Researcher: An aspartate beside a tyrosine marks this arginine-rich site on the ribonuclease VapC9 from Mycobacterium tuberculosis.

The target is: MIVVDASAALAALLNDGQARQLIAAERLHVPHLVDSEIASGLRRLAQRDRLGAADGRRALQTWRRLAVTRYPVVGLFERIWEIRANLSAYDASYVALAEALNCALVTADLRLSDTGQAQCPITVVPR

The starting minibinder is: NNKAEKMAKEVLEFSAKVVREYKAKGKSESYKKALNKAEDQLEELLKKFGVGSSERMRILDVVLDELEAIFKAQ

Predicted complex (target, then binder):
Amino acid sequence: MIVVDASAALAALLNDGQARQLIAAERLHVPHLVDSEIASGLRRLAQRDRLGAADGRRALQTWRRLAVTRYPVVGLFERIWEIRANLSAYDASYVALAEALNCALVTADLRLSDTGQAQCPITVVPR
Amino acid sequence: NNKAEKMAKEVLEFSAKVVREYKAKGKSESYKKALNKAEDQLEELLKKFGVGSSERMRILDVVLDELEAIFKAQ
Repeated sequence: MIVVDASAALAALLNDGQARQLIAAERLHVPHLVDSEIASGLRRLAQRDRLGAADGRRALQTWRRLAVTRYPVVGLFERIWEIRANLSAYDASYVALAEALNCALVTADLRLSDTGQAQCPITVVPR
Repeated sequence: NNKAEKMAKEVLEFSAKVVREYKAKGKSESYKKALNKAEDQLEELLKKFGVGSSERMRILDVVLDELEAIFKAQ
């Protein structure tokens, strides 16, 4: 069981690598906001001609088909507020969920591992 | 506080610089190439301020959509 952020999910959807291997092997848990972030990331890649429109659509369909447990953020407000000096509410939502589930957070963002506030393991994957 | 204000100021100055440079090039550069360059530069700027991946995505979304609208109105 792992929590994934949008950076790790995008890496897995677009590249054959460690992120894809982890997501294929684990039960996925995410806050609801991840879906919008994935769609936004794919949209920007398409706007930049770094991803074809058909490939963006396929990535969204693949994400839609994955067995993912989704969580409302309101249950995480106390922890999000507690660490607000170090992390935005967006990044804190992932950390708070992983802490609440007592599992690792998987991210492609090296800087997230350096927060000093996380009480969960953070696994950093290449993009 | 000062870090957040400094970042906001630098993002605004960055955006203004990007618009001036794009307007100066006229039709010699496509707006998509200009956006790719701006996105890469903005991402590095935000990383320097220690902004996490999720917050960076939101800032990029807002700023780059605004830049795209300006570029297309040229």

Modeller: The structures and outcomes here are all computed predictions about the interface, not measurements.

Researcher: What is the expected affinity change for binder glutamate 55 to tyrosine?

Modeller: An increase, making this mutant the reference. The starting design has no reliable placement, whereas Tyr55, in helix 3, rests against target Ser88 and Tyr90 and makes a backbone hydrogen bond to Asp91. Removing a negative charge near that aspartate plausibly helps.

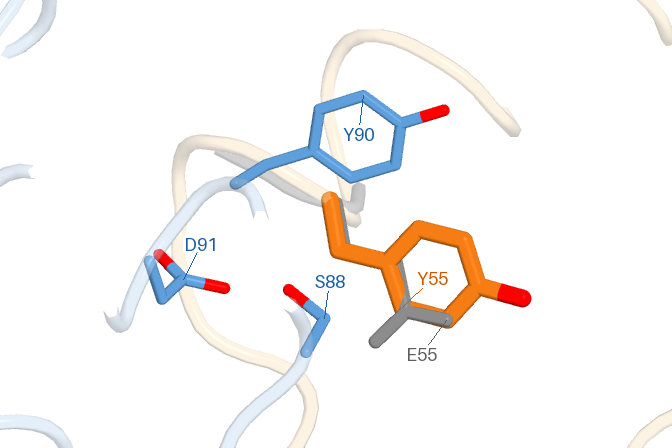
Glutamate 55 (gray) to tyrosine (orange), with target Ser88, Tyr90 and Asp91 (blue). Each close-up shows one of several predicted models, with close polar atoms joined by dashes; the discussion ignores those that don't recur across predictions.

Researcher: With asparagine 36 to serine, glutamate 39 to glycine, lysine 47 to glutamate and methionine 57 to glycine, is less affinity retained?

Modeller: No, more is predicted, and this becomes the reference. In helix 2, Ser36 hydrogen-bonds to target Arg50, and Glu47 pairs with target Arg127. Position 39 loses salt bridges to target Arg44 and Arg48, but binder Asp40 gains one to Arg48. Position 57 trades packing against target Glu37 for a backbone hydrogen bond to Arg44. No single change can take the credit.

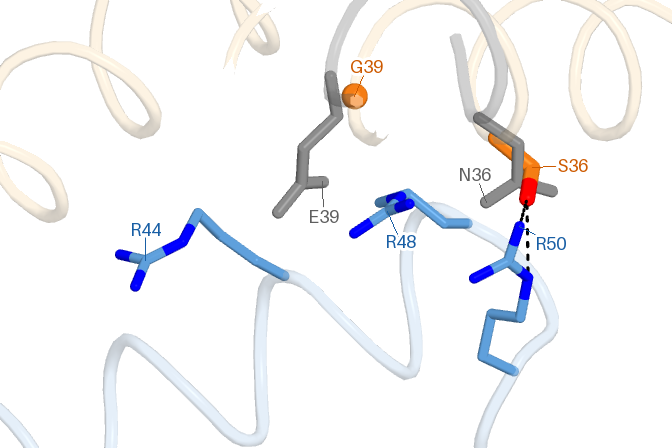
Asparagine 36 to serine and glutamate 39 to glycine, with target Arg44, Arg48 and Arg50.

Researcher: Does glycine 52 to asparagine reduce binding?

Modeller: Yes, predicted binding drops sharply. This loop glycine only grazes target Asp91 and Asp109, which doesn't explain why the mutant has no dependable pose.

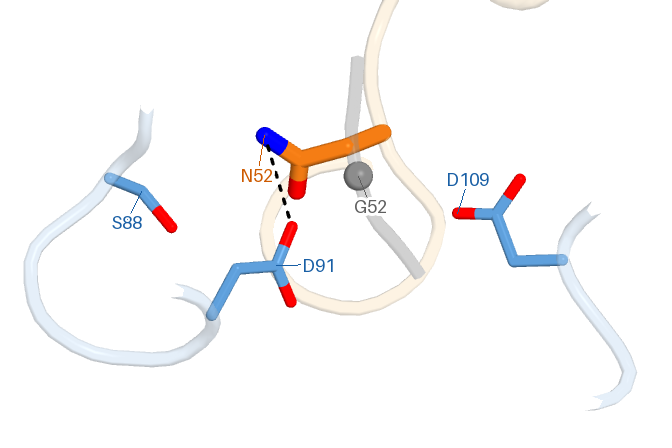
Glycine 52 to asparagine, with target Asp91 and Asp109.

Researcher: For tighter binding, is lysine 32 to tyrosine, serine 36 to asparagine, valine 51 to tyrosine and leucine 64 to valine a combination worth synthesizing?

Modeller: No, it is predicted to bind worse. Tyr32 keeps the contact with target Asp49, while binder Tyr51 and Val64 hardly reach across. Asn36 loses serine's hydrogen bond to target Arg50, a possible cause, though other hydrogen bonds form.

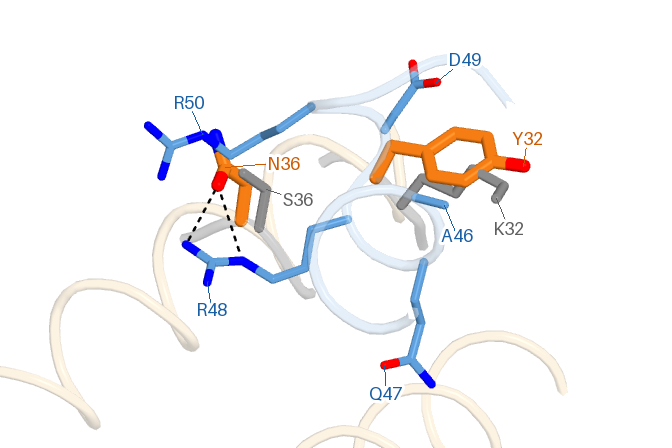
Serine 36 to asparagine and lysine 32 to tyrosine, with target Arg48, Asp49 and Arg50.

Researcher: How should aspartate 65 to glutamate affect affinity?

Modeller: A decrease is expected. Asp65, in helix 3, forms a salt bridge with target Arg43 and a hydrogen bond to Gln47. Glutamate keeps the charge but only brushes both, suggesting that length matters.

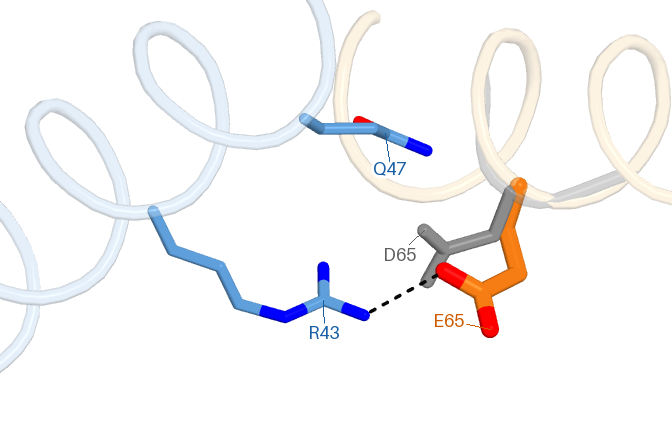
Aspartate 65 to glutamate, with target Arg43 and Gln47.

Researcher: Does less affinity remain after leucine 35 to glutamate, glycine 39 to tyrosine, glycine 57 to glutamine and leucine 64 to tryptophan?

Modeller: Yes, far less is predicted, and the placement becomes uncertain. The original residues lie along target Arg44, Gln47 and Arg48, where bulkier replacements may not fit.

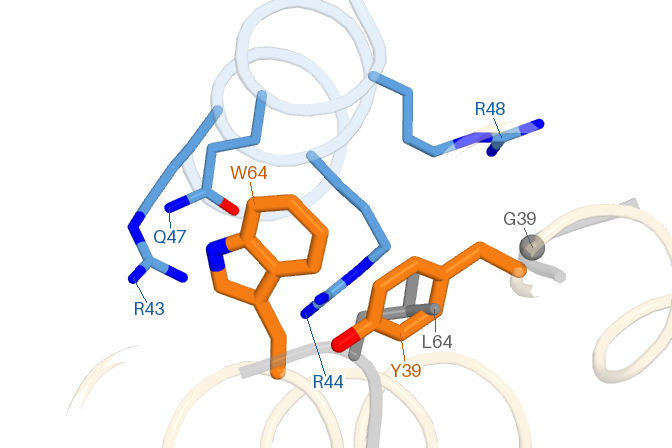
Leucine 64 to tryptophan and glycine 39 to tyrosine, with target Arg44, Gln47 and Arg48.

Researcher: Do lysine 32 to glutamate, glutamate 47 to aspartate, serine 53 to threonine and leucine 60 to asparagine weaken binding?

Modeller: Yes, modelled binding is much weaker, without a trustworthy pose. Glu32 might repel target Asp49, and branched threonine could disturb Ser53's backbone hydrogen bonds to target Asp91 and Asp109. The four effects can't be separated.

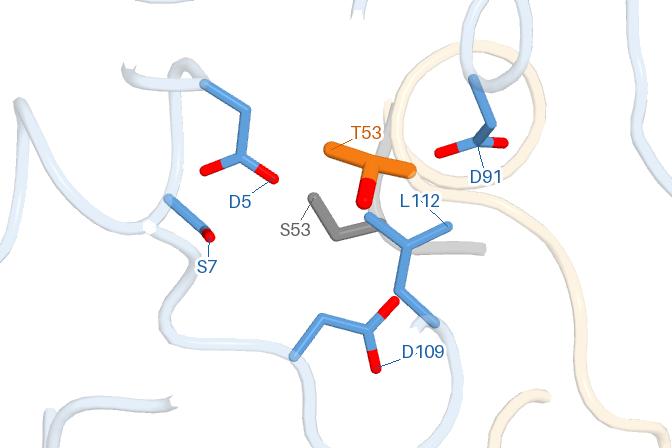
Serine 53 to threonine, overlaid on the reference pose, with target Asp91 and Asp109.

Researcher: Is a mutant with phenylalanine 14 to leucine, lysine 37 to glutamate and glycine 52 to asparagine worth making?

Modeller: Likely so: predicted binding improves, and it becomes the reference. Asn52 nestles against target Leu87 and Asp91 and hydrogen-bonds to Asp109, although binder Arg56 and Arg58 lose salt bridges. Since Asn52 alone fares badly, it apparently needs binder Leu14, Glu37 or both, though neither steadily contacts the target.

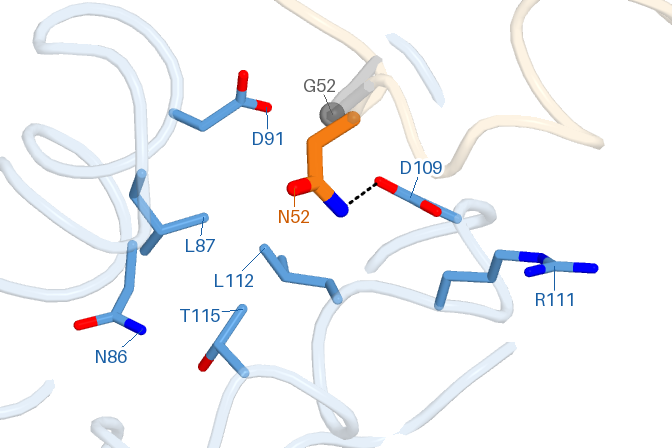
Glycine 52 to asparagine, with target Leu87, Asp91 and Asp109.

Researcher: What happens to affinity with aspartate 40 to histidine, serine 53 to tyrosine and serine 54 to aspartate?

Modeller: A large predicted decrease, with no clear pose. Histidine replaces the acid that bridges target Arg48 and Arg50. Both serines sit against target acids, where tyrosine may crowd and aspartate may be repelled.

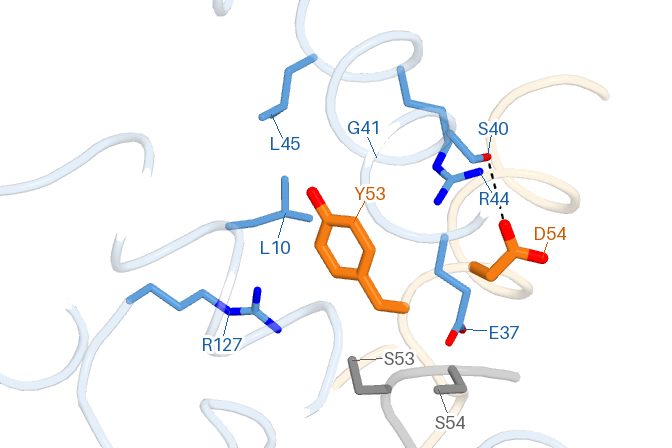
Serine 53 to tyrosine and serine 54 to aspartate, with target Glu37 and Arg44.

Researcher: Do serine 36 to aspartate, arginine 58 to isoleucine and glutamate 68 to lysine leave less affinity than the reference has?

Modeller: Yes, much less is expected, and the binder isn't reliably placed. In the reference, Ser36 hydrogen-bonds to target Arg50, Arg58 leans on target Tyr90, and Glu68 hydrogen-bonds to target Gln47. Losing any could matter.

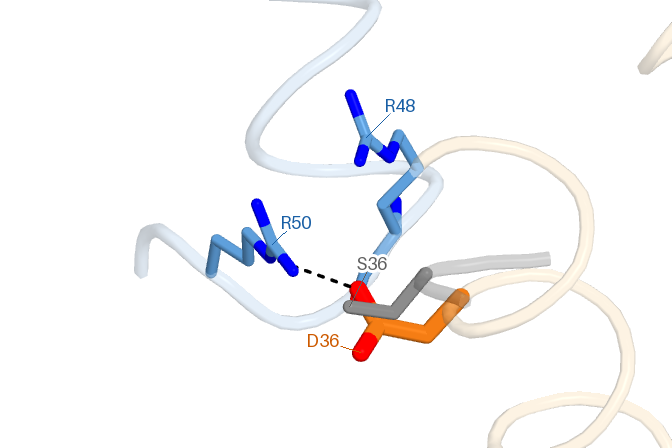
Serine 36 to aspartate, with target Arg48 and Arg50.

Researcher: Is binding reduced by leucine 35 to isoleucine, glutamate 47 to glutamine and leucine 64 to tyrosine?

Modeller: Yes, greatly in the prediction, which gives no firm pose. Both leucines only skim the target, while neutral glutamine cannot keep the salt bridge to target Arg127, which may contribute.

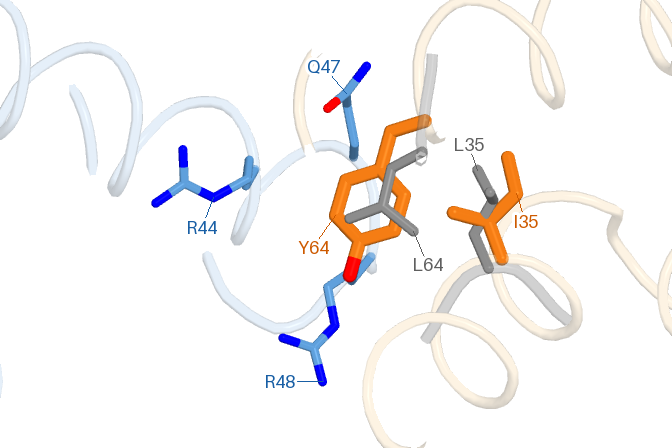
Leucine 64 to tyrosine and leucine 35 to isoleucine, with target Gln47 and Arg48.

Researcher: Would serine 54 to tyrosine, tyrosine 55 to glutamate, arginine 58 to methionine and leucine 64 to threonine merit synthesis together?

Modeller: No, expected binding is far worse, and the pose is unresolved. This undoes the helpful Tyr55 and adds a ring where Ser54 hydrogen-bonds to target Glu37, probably a tight space.

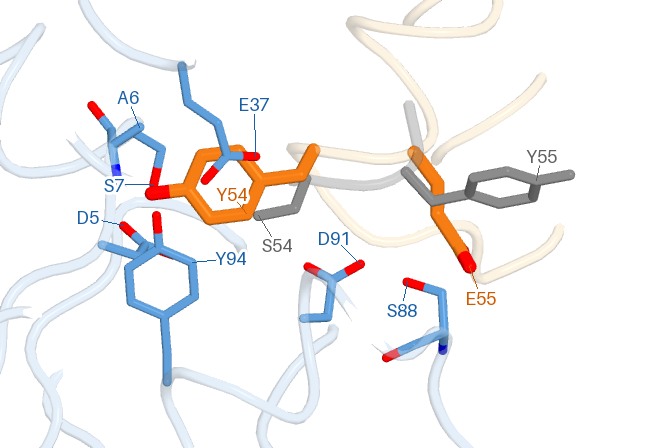
Serine 54 to tyrosine and tyrosine 55 to glutamate, overlaid on the reference pose, with target Glu37 and Asp91.

Researcher: What affinity shift follows leucine 35, glutamate 43 and glutamate 47 each to methionine, plus arginine 56 to valine?

Modeller: A steep computed decrease, with no convincing placement. Removing Arg56 might ease repulsion from target Arg127, but both glutamates that pair with Arg127 go too, which may cost more.

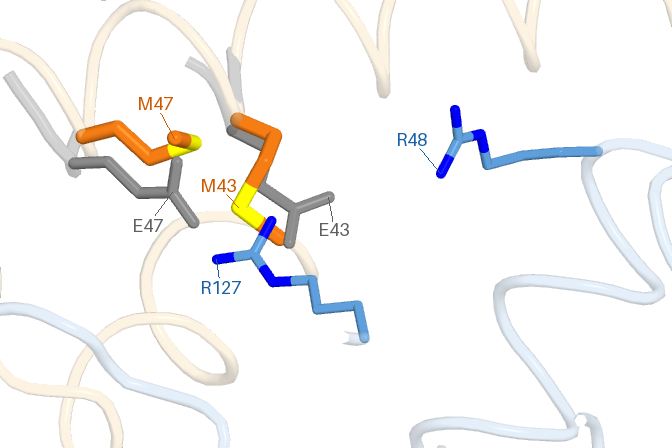
Glutamates 43 and 47 to methionine, overlaid on the reference pose, with target Arg48 and Arg127.

Researcher: Does the phenylalanine 71 to leucine mutant retain less affinity?

Modeller: Yes, far less is predicted. Neither side chain steadily contacts the target, yet binder Ser54 and Tyr55, at the other end of helix 3, lose their backbone hydrogen bonds to target Asp91. The effect appears indirect.

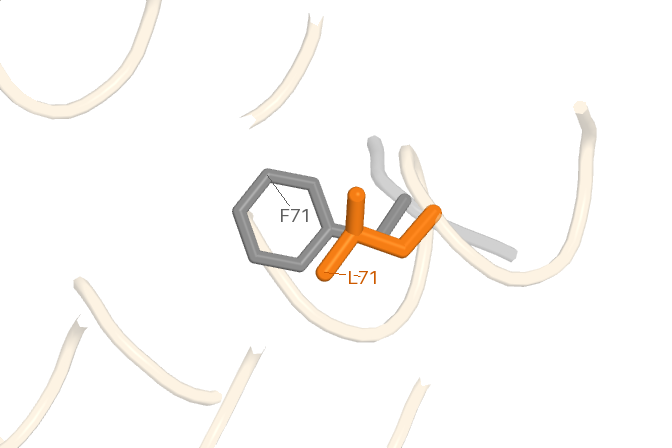
Phenylalanine 71 to leucine, with no target residue nearby.

Researcher: Do leucine 35 to tryptophan, aspartate 40 to tyrosine and glutamate 47 to tyrosine reduce binding?

Modeller: Yes, modelled binding falls heavily, leaving the pose in doubt. Aromatic rings probably cannot replace the two acids' salt bridges to target Arg48, Arg50 and Arg127.

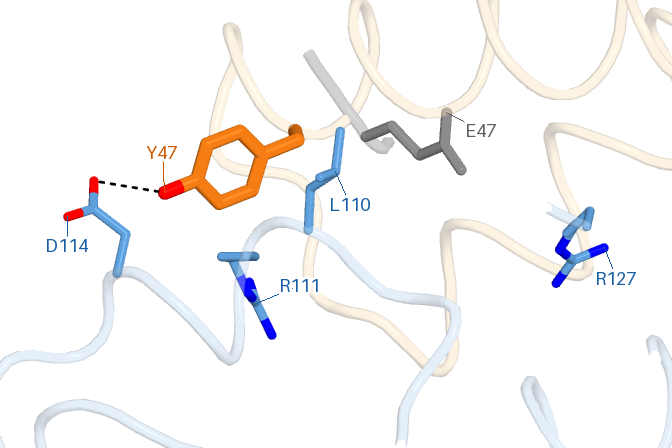
Glutamate 47 to tyrosine, with target Arg111 and Arg127.

Researcher: Is glutamate 66 to arginine worth synthesizing?

Modeller: Likely yes: it is predicted to bind more tightly and becomes the reference. This helix 3 position has no lasting target contact before or after, and binder Ser36 loses its packing against target Arg48, so the contacts don't explain the gain.

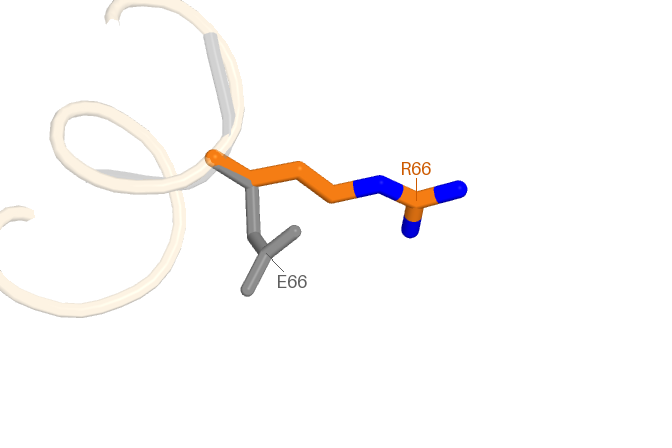
Glutamate 66 to arginine, with no target residue nearby.

Researcher: What affinity change is expected from alanine 24 to lysine, alanine 34 to valine and phenylalanine 71 to leucine?

Modeller: None to speak of is predicted, so the reference stays. All three lack steady target contacts, though binder Leu35 and Ser36 gain packing against target Gln47 and Arg48, respectively. Leu71's cost apparently depends on the surrounding sequence.

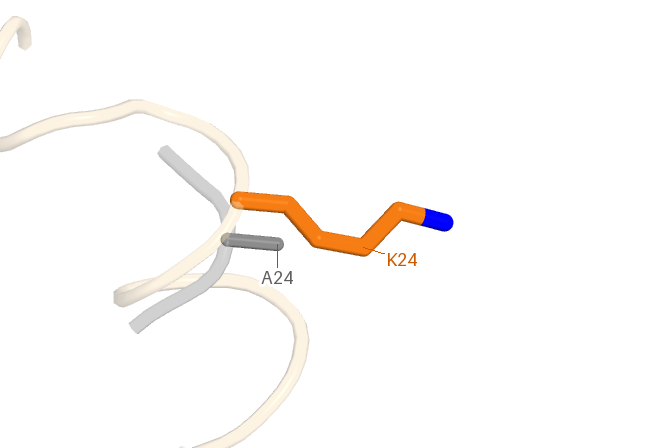
Alanine 24 to lysine, with no target residue nearby.

Researcher: Which design is best overall?

Modeller: The reference carrying Arg66, with a confident interface and far better predicted binding than the start: NNKAEKMAKEVLELSAKVVREYKAKGKSESYKKALSEAGDQLEELLEKFGVNSSYRGRILDVVLDRLEAIFKAQ

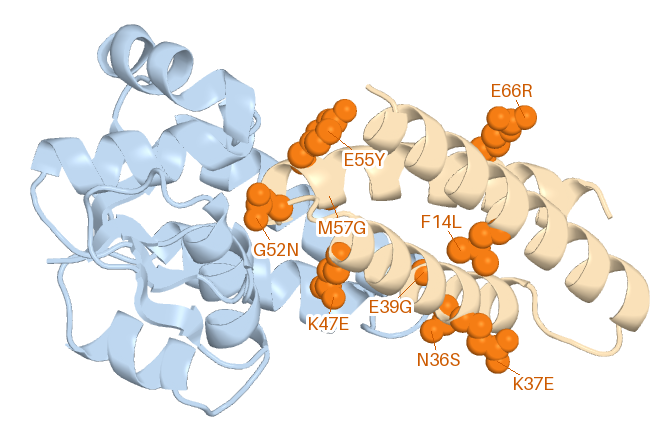
The final complex, with the target pale blue, the binder pale orange and changed side chains as orange spheres.

Researcher: What does this target want from a binder?

Modeller: The predictions favor small serines at binder positions 53 and 54, with backbone hydrogen bonds to target Asp91, and Tyr55 against target Ser88 and Tyr90. Binder Asn52 reaches target Asp109, but is favored only with accompanying changes.

Around that center, they favor acids facing arginines: binder Asp40 with target Arg48 and Arg50, binder Glu43 and Glu47 with target Arg127, binder Asp61 with target Arg44, and binder Asp65 with target Arg43. Binder Ser36 and Glu68 add hydrogen bonds.

They disfavor lengthening binder Asp65 and, judging only from combined changes, neutralizing the helix 2 interface acids or enlarging Ser53, Ser54 or Gly57. Positions away from the interface, such as binder 66 and 71, also shift predicted binding and deserve the same care.